Side-chain replacements in a nanobody designed against a putative pterin-4-alpha-carbinolamine dehydratase

A proline set in a helical stretch marks the site on this target, a putative pterin-4-alpha-carbinolamine dehydratase. Near it lie an alanine, a pair of acidic residues and, in a loop, a second proline. All structures and outcomes here come from computer prediction rather than measurement, and real binding may differ.

Target sequence: MSELAQERCVACRKSAPRVTSGDVAELKPQIPDWMLYEVGGIPRLERIFRFPDFKTALAFTVRVGDLAEAEEHHPMLVTEWGRVTVMWWTHAINGLHRNDFVMAAKTDQLAAEFAERSHDQMR

Starting nanobody: EVQLVESGGGQVETGGSLRLSCQASGSVSSIIGMAWFRQRPGKEREFVATITSEEGRTTYGSSVKGRFTISRDNAKSTVYLQMNSLKPEDTAVYYCYAGTWVEQSWGQGTQVTVSS

In silico complex, binder last:
């Protein structure tokens, strides 16, 4: 269980600084399965989660949505048959904030709990 | 592309110490930070420690804080993990990690076994 997953998101103003390369060096190893990449100069954290069908993928999507509402920090979500793509970045700063790494860690924890439930149902 | 080679693993008694080394080669100037992970028997891989390349900032997992120290020698492109006050729970394969802005590389792992 990641220590980042235990953090709460903080309010992020438009003037908040984006993470530096040093911040990424500190935080990214704590969420090693997330891809960092840029689209139009805006960096994002992305991870693809796989499921046996659309119904399970949609259920996971809803759970990530509930998490986003609880922390007041929201992702882009793409739900397809058997997979959910989750993308975190901070719209107010058009880039990455510590919050995005916190939410990525919480998403990983949620996915692990989801997998345990599915494994139990196969019993 | 970055290649990582760990060394220094072995067997030690409870309370003992070990020092792990990880040497990076290849595109080492692109590395922004290096880290150690471990995978305990029957468990998922977990974060142990990280150190940034420019500022030398360190972060530790809660289970090792106060007992383990990560350090670096940038001239040798090498990071170290000093492990003190070792416990049986520290028995794991330890992996070196190096990150750039968008990519990451892993070593092959080195076994640490802490006996009672």
């Amino acid at each position: 269980m990641s220590e980042l997953a235990q953090e709460r998101c903080v309010a992020c103003r438009k003037s908040a600084p984006r993470v530096t390369s040093g911040d990424v060096a500190e935080l990214k190893p704590q969420i090693p399965d997330w891809m960092l990449y840029e689209v139009g100069g805006i960096p994002r954290l992305e991870r693809i989660f796989r499921f046996p069908d659309f119904k399970t993928a949609l259920a996971f999507t809803v759970r990530v949505g509930d998490l986003a509402e609880a922390e007041e920090h929201h992702p882009m979500l793409v739900t397809e048959w058997g997979r959910v793509t989750v993308m975190w970045w901070t719209h107010a700063i058009n880039g990455l904030h510590r919050n995005d790494f916190v939410m990525a860690a919480k998403t990983d924890q949620l996915a692990a709990e989801f997998a345990e439930r599915s494994h139990d149902q196969m019993r | 592309e970055v290649q990582l080679v760990e060394s220094g693993g072995g067997q030690v008694e409870t309370g003992g110490s070990l020092r792990l080394s990880c040497q990076a080669s290849g595109s080492v100037s692109s590395i922004i930070g290096m880290a150690w992970f471990r995978q305990r028997p029957g468990k998922e891989r977990e974060f142990v420690a990280t150190i940034t390349s420019e500022e030398g900032r360190t972060t530790y997992g809660s289970s090792v804080k106060g007992r383990f120290t990560i350090s670096r020698d940038n001239a040798k492109s090498t990071v170290y993990l000093q492990m003190n006050s070792l416990k049986p729970e520290d028995t794991a394969v330890y992996y070196c990690y190096a990150g750039t802005w968008v990519e990451q590389s892993w070593g092959q792992g080195t076994q640490v076994t802490v006996s009672s």

Numbering is sequential along each chain and follows no antibody scheme. At the start, the binder's CDR1 lies against target Ser21, Val24, Ala25 and Pro29, and CDR2 faces the acidic Asp23 and Glu26. CDR3 and framework residues gather around target Pro29 and Pro32. Each replacement is made in the binder and judged against the working design, the best one so far.

1. Gly33Ser, in CDR1, is predicted to bind far better. Glycine only grazes target Ala25, whereas serine rests against it and forms a hydrogen bond to its backbone. Binder Phe37 and Phe47 lose contact with target Pro29, and binder Trp101 loses a hydrogen bond to target Glu38, but a small polar anchor on the helix apparently outweighs these losses. Ser33 enters the working design.

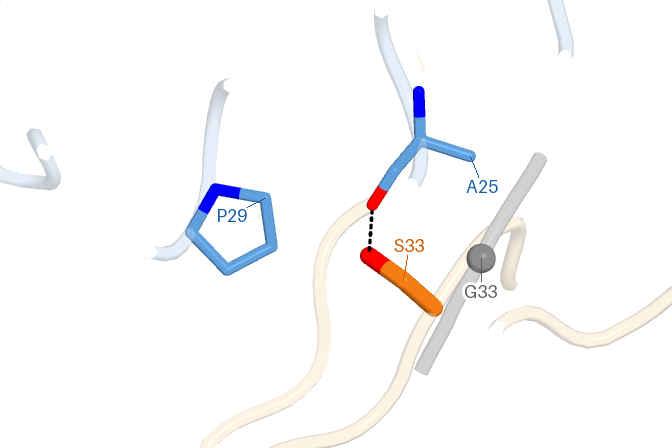
Gly33Ser near target Ala25 and Pro29, with the old residue in gray, the new one in orange and the target in blue. Only one of the repeated predictions is pictured each time, with dashes for its possible hydrogen bonds; the text follows the consensus of the predictions, so the two can differ.

2. Thr52Ser, in CDR2, is predicted to be very harmful. Threonine sits against target Ala25 and Glu26, and with serine the binder has no reliable placement. Serine keeps the hydroxyl but lacks the methyl group, which probably supplies packing or steadies the loop. Thr52 stays.

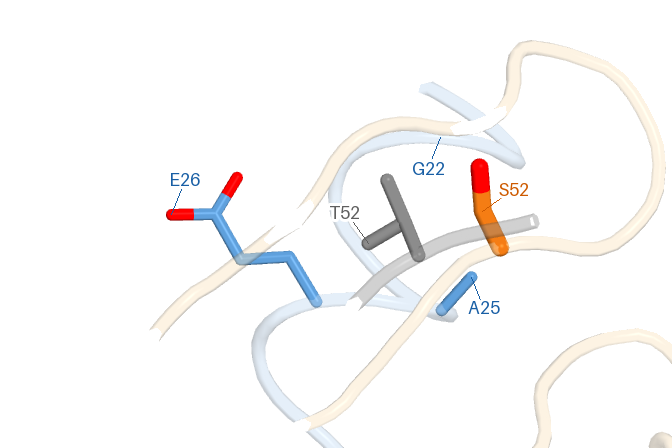
Thr52Ser beside target Gly22, Ala25 and Glu26.

3. With Gly99Leu, in CDR3, the nanobody is predicted to bind better. Glycine makes no consistent contact, while leucine reaches target Lys28 and Pro29. The proline ring and the hydrocarbon stem of lysine offer a nonpolar surface that likely suits it. Leu99 is carried forward.

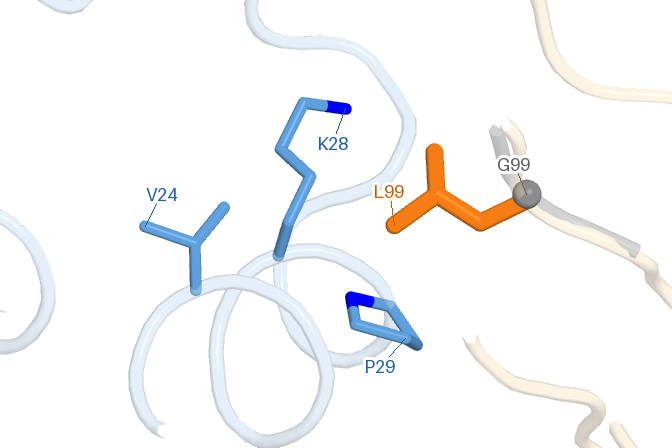
Gly99Leu with target Val24, Lys28 and Pro29.

4. Ser30Arg, in CDR1, is predicted to bind worse. Neither the small serine nor the long, positively charged arginine touches the target steadily, so the contacts do not explain the decline. Ser30 is retained.

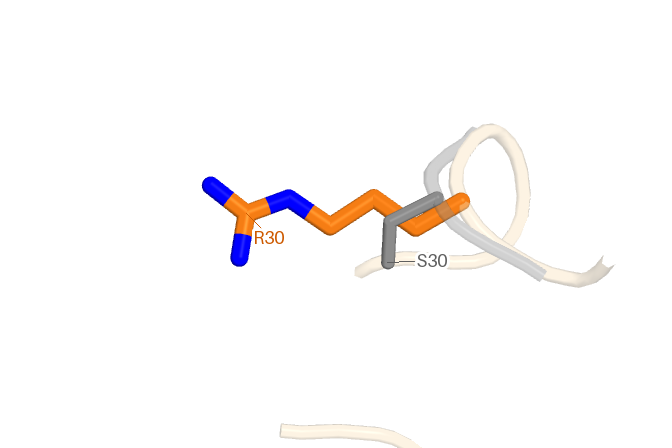
Ser30Arg, with no target residue close enough to be drawn.

5. Arg57Lys, in CDR2, is predicted to bind much worse. Arginine lies against target Gly22 and forms salt bridges with both Asp23 and Glu26, whereas lysine engages only Glu26. Binder Thr59 also loses its hydrogen bond to that glutamate, and a new salt bridge from binder Arg45 to target Asp33 does not compensate. Arginine's broad guanidinium group seems to span the acidic pair as a single amine cannot, and it is kept.

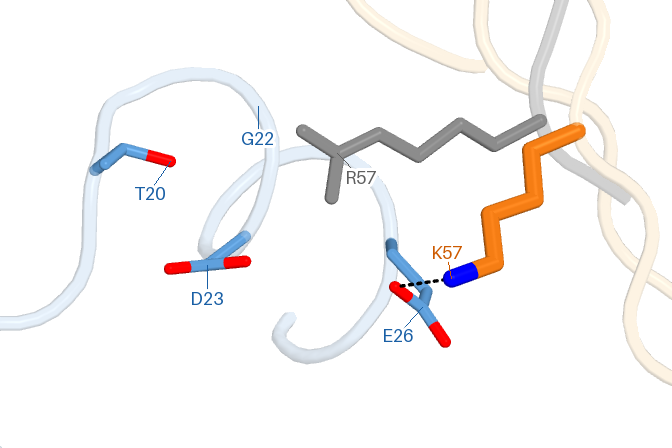
Arg57Lys facing target Thr20, Gly22, Asp23 and Glu26.

6. Tyr97Glu, in CDR3, is predicted to be severely harmful. Tyrosine contacts target Pro29 and Pro32, but the glutamate variant finds no convincing position on the target. Aromatic rings pair well with prolines, and a charged carboxylate is presumably a poor substitute. The replacement is dropped.

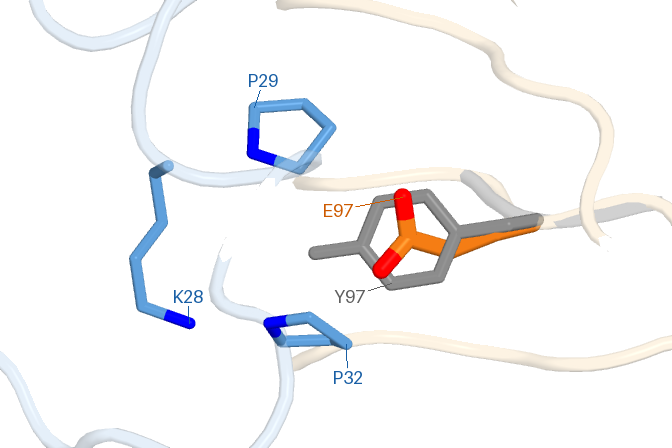
Tyr97Glu laid onto the earlier design's pose, with target Lys28, Pro29 and Pro32.

7. Trp101Leu, in CDR3, is predicted to be harmless, though it brings no gain. Tryptophan covers target Ser21 and Val24, while leucine makes no lasting contact. Also lost are binder Thr59's hydrogen bond to target Glu26 and the packing of binder Ser62 and Tyr97 against target Glu3 and Pro32, respectively. These contacts appear dispensable here. The working design keeps Trp101.

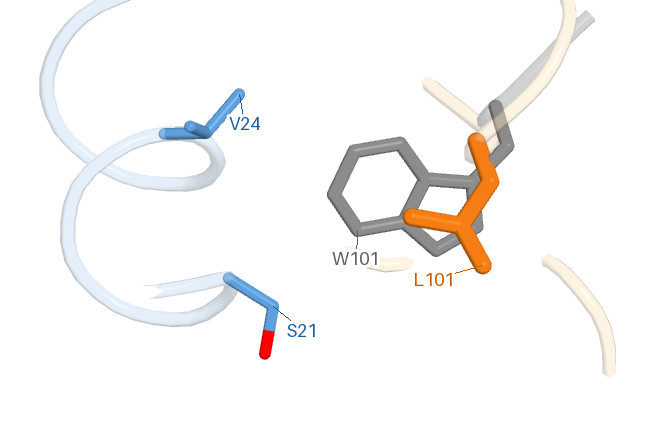
Trp101Leu near target Ser21 and Val24.

8. The Ser33Asp variant, altered in CDR1, is predicted to bind far worse. Serine touches target Ala25 and bonds to its backbone, and with aspartate no dependable complex emerges. Aspartate is larger, cannot ordinarily donate a side-chain hydrogen bond and would bring negative charge near target Glu26, any of which could be responsible. Ser33 stays.

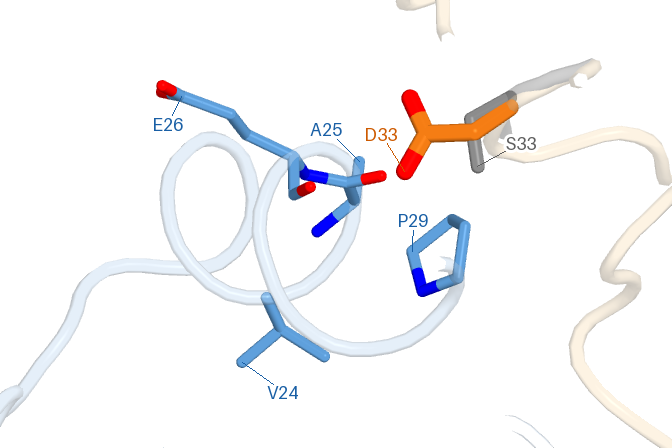
Ser33Asp superimposed on the earlier pose, with target Val24, Ala25, Glu26 and Pro29.

9. Tyr97Ser is predicted to be very harmful and is discarded. The ring that meets target Pro29 and Pro32 is gone, and the binder's placement becomes uncertain. A hydroxyl on so short a side chain probably cannot stand in for tyrosine's reach and surface.

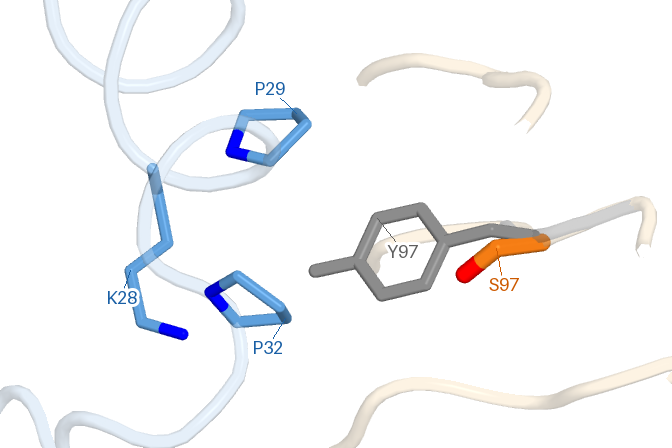
Tyr97Ser overlaid on the earlier pose, beside target Lys28, Pro29 and Pro32.

10. With Tyr97Phe, the design is predicted to bind far worse. Phenylalanine still touches target Pro29 and Pro32, while binder Arg57 and Ser62 trade packing for backbone-mediated hydrogen bonds with target Gly22 and Glu3, respectively. The result suggests that tyrosine's hydroxyl matters, although the contacts do not show why. Tyr97 remains.

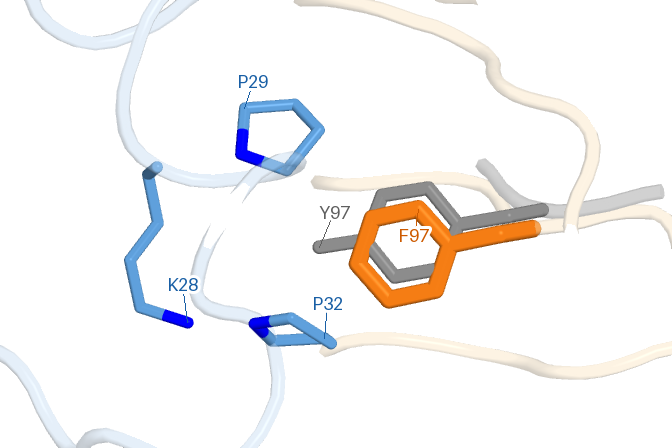
Tyr97Phe with target Lys28, Pro29 and Pro32.

11. Thr50Leu, in CDR2, is predicted to bind about equally well. Threonine only brushes target Ala25, Glu26 and Pro29, whereas leucine settles against Glu26, Pro29 and Gln30. Binder Tyr97 meanwhile loses contact with target Pro32, so gain and loss may cancel. The replacement is not adopted.

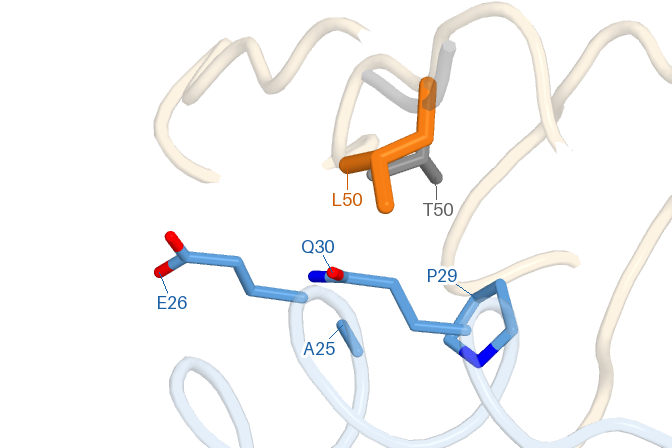
Thr50Leu among target Ala25, Glu26, Pro29 and Gln30.

12. Tyr97Leu is predicted to be strongly harmful. Tyrosine's contacts with the two target prolines give way to a complex that cannot be modelled with confidence. Leucine is nonpolar but has neither ring nor hydroxyl, so hydrophobicity alone seems insufficient. The working design is unchanged.

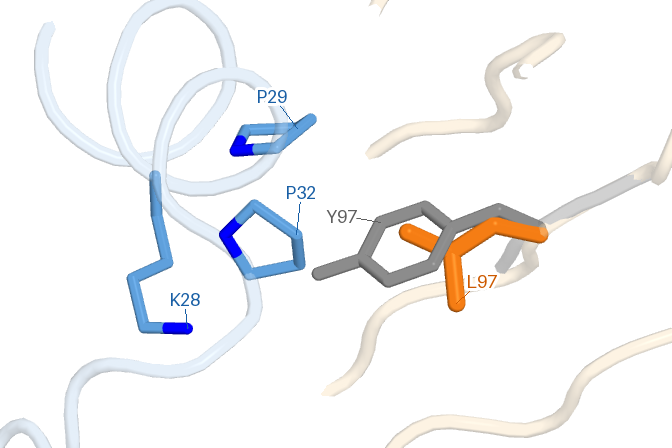
Tyr97Leu placed on the earlier pose, near target Lys28, Pro29 and Pro32.

13. Ile32Val, in CDR1, is predicted to be neutral. Both branched side chains rest on target Ala25, which suggests that isoleucine's extra carbon adds little. Ile32 is kept.

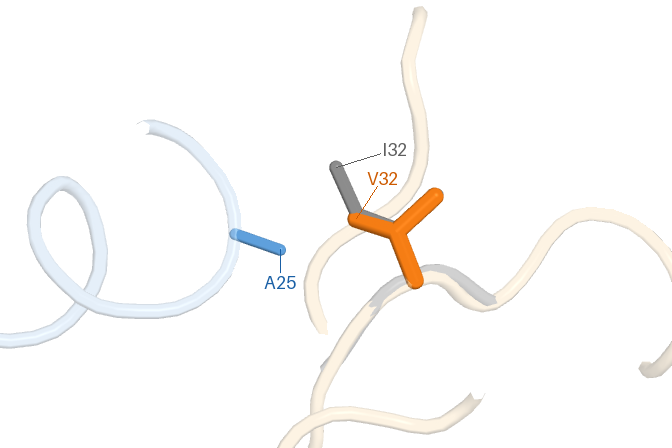
Ile32Val next to target Ala25.

14. The Tyr97Ile variant is predicted to bind much worse and is set aside. Without tyrosine against target Pro29 and Pro32, it has no well-defined binding position. A shorter, branched side chain likely reproduces neither the flat face nor the polar tip.

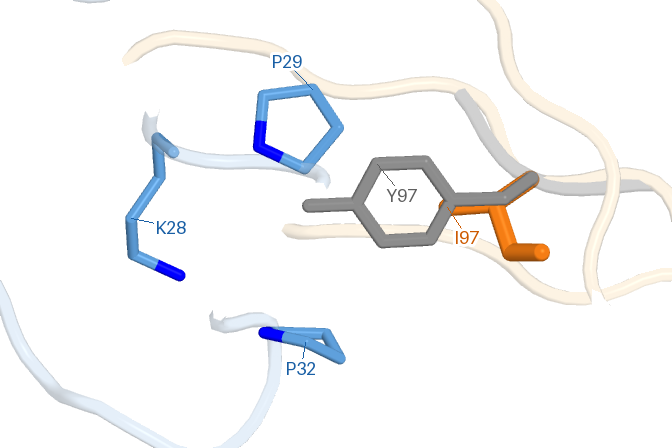
Tyr97Ile mapped onto the earlier pose, with target Lys28, Pro29 and Pro32.

15. Arg57Gly is predicted to be very harmful. It removes the CDR2 side chain that bridges target Asp23 and Glu26, and no trustworthy arrangement remains. Lost charge pairing is the likely cause, perhaps together with a looser loop. Arg57 stays.

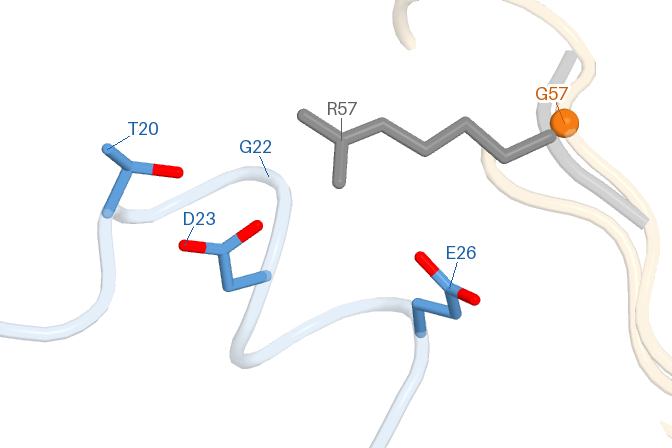
Arg57Gly laid onto the earlier pose, facing target Thr20, Gly22, Asp23 and Glu26.

16. With Arg57Thr, the nanobody is predicted to bind far worse. It cannot be placed reliably, and a short, uncharged threonine presumably cannot replace arginine's salt bridges to the target's acidic pair. The replacement is rejected.

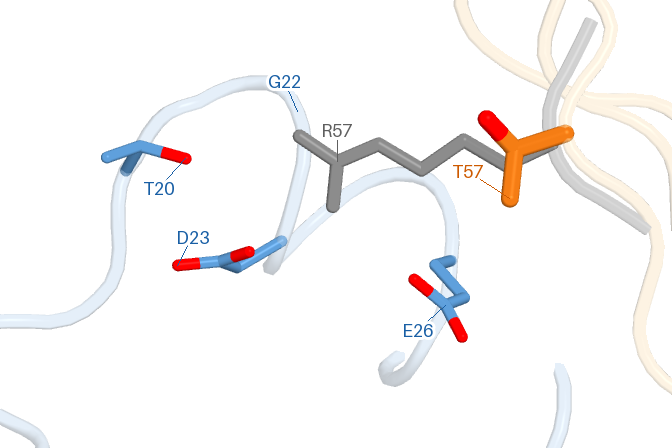
Arg57Thr overlaid on the earlier pose, with target Thr20, Gly22, Asp23 and Glu26.

17. Tyr97His is predicted to be severely harmful. Tyrosine lies on target Pro29 and Pro32, whereas histidine leaves the binding arrangement unresolved. Though aromatic and polar, its smaller ring probably cannot match tyrosine's surface or put a polar group in the same place. Tyr97 is retained.

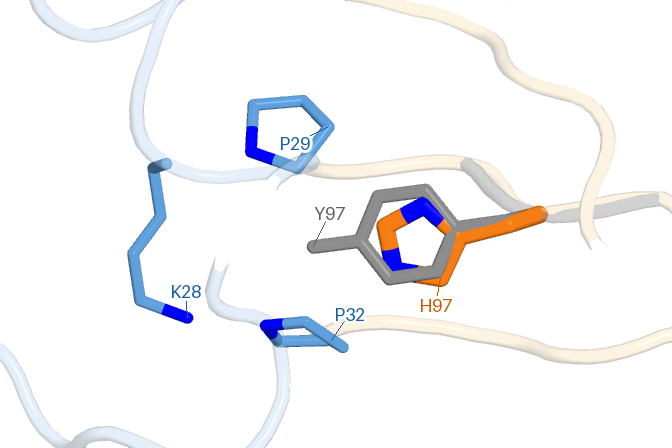
Tyr97His superimposed on the earlier pose, beside target Lys28, Pro29 and Pro32.

The best design overall carries Gly33Ser + Gly99Leu. It is predicted to bind far better than the starting nanobody, with moderate confidence in the modelled interface.

Final nanobody: EVQLVESGGGQVETGGSLRLSCQASGSVSSIISMAWFRQRPGKEREFVATITSEEGRTTYGSSVKGRFTISRDNAKSTVYLQMNSLKPEDTAVYYCYALTWVEQSWGQGTQVTVSS

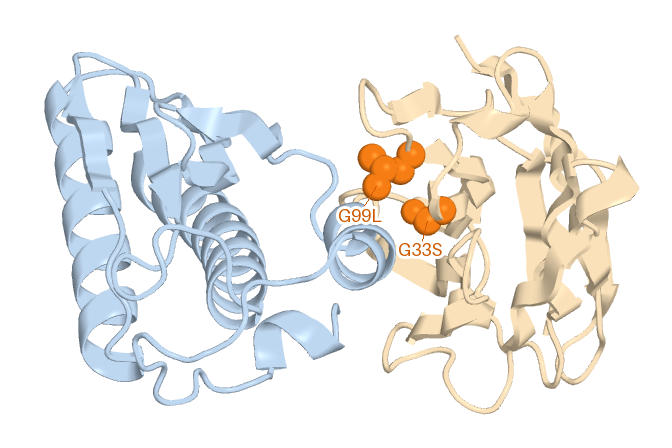
The whole final complex, with the target in pale blue, the binder in pale orange and the side chains from Gly33Ser + Gly99Leu as orange spheres.

The predictions favor a binder that meets three neighboring features of this target. At the acidic Asp23 and Glu26, they favor arginine at binder position 57, where even lysine falls far short. Around target Ala25, they favor small side chains that fit closely: serine at binder position 33 to bond with the helix backbone, and threonine at 52 with its methyl group. Over target Lys28, Pro29 and Pro32, they favor nonpolar leucine at binder position 99 and specifically tyrosine at 97, for which no tested aromatic, aliphatic or polar residue substitutes.

Binder positions 32, 50 and 101 each tolerate the one replacement tried, and adding contacts does not by itself improve predicted binding. The changes to avoid are aspartate at 33, arginine at 30, and even conservative-looking replacements of Thr52, Arg57 or Tyr97.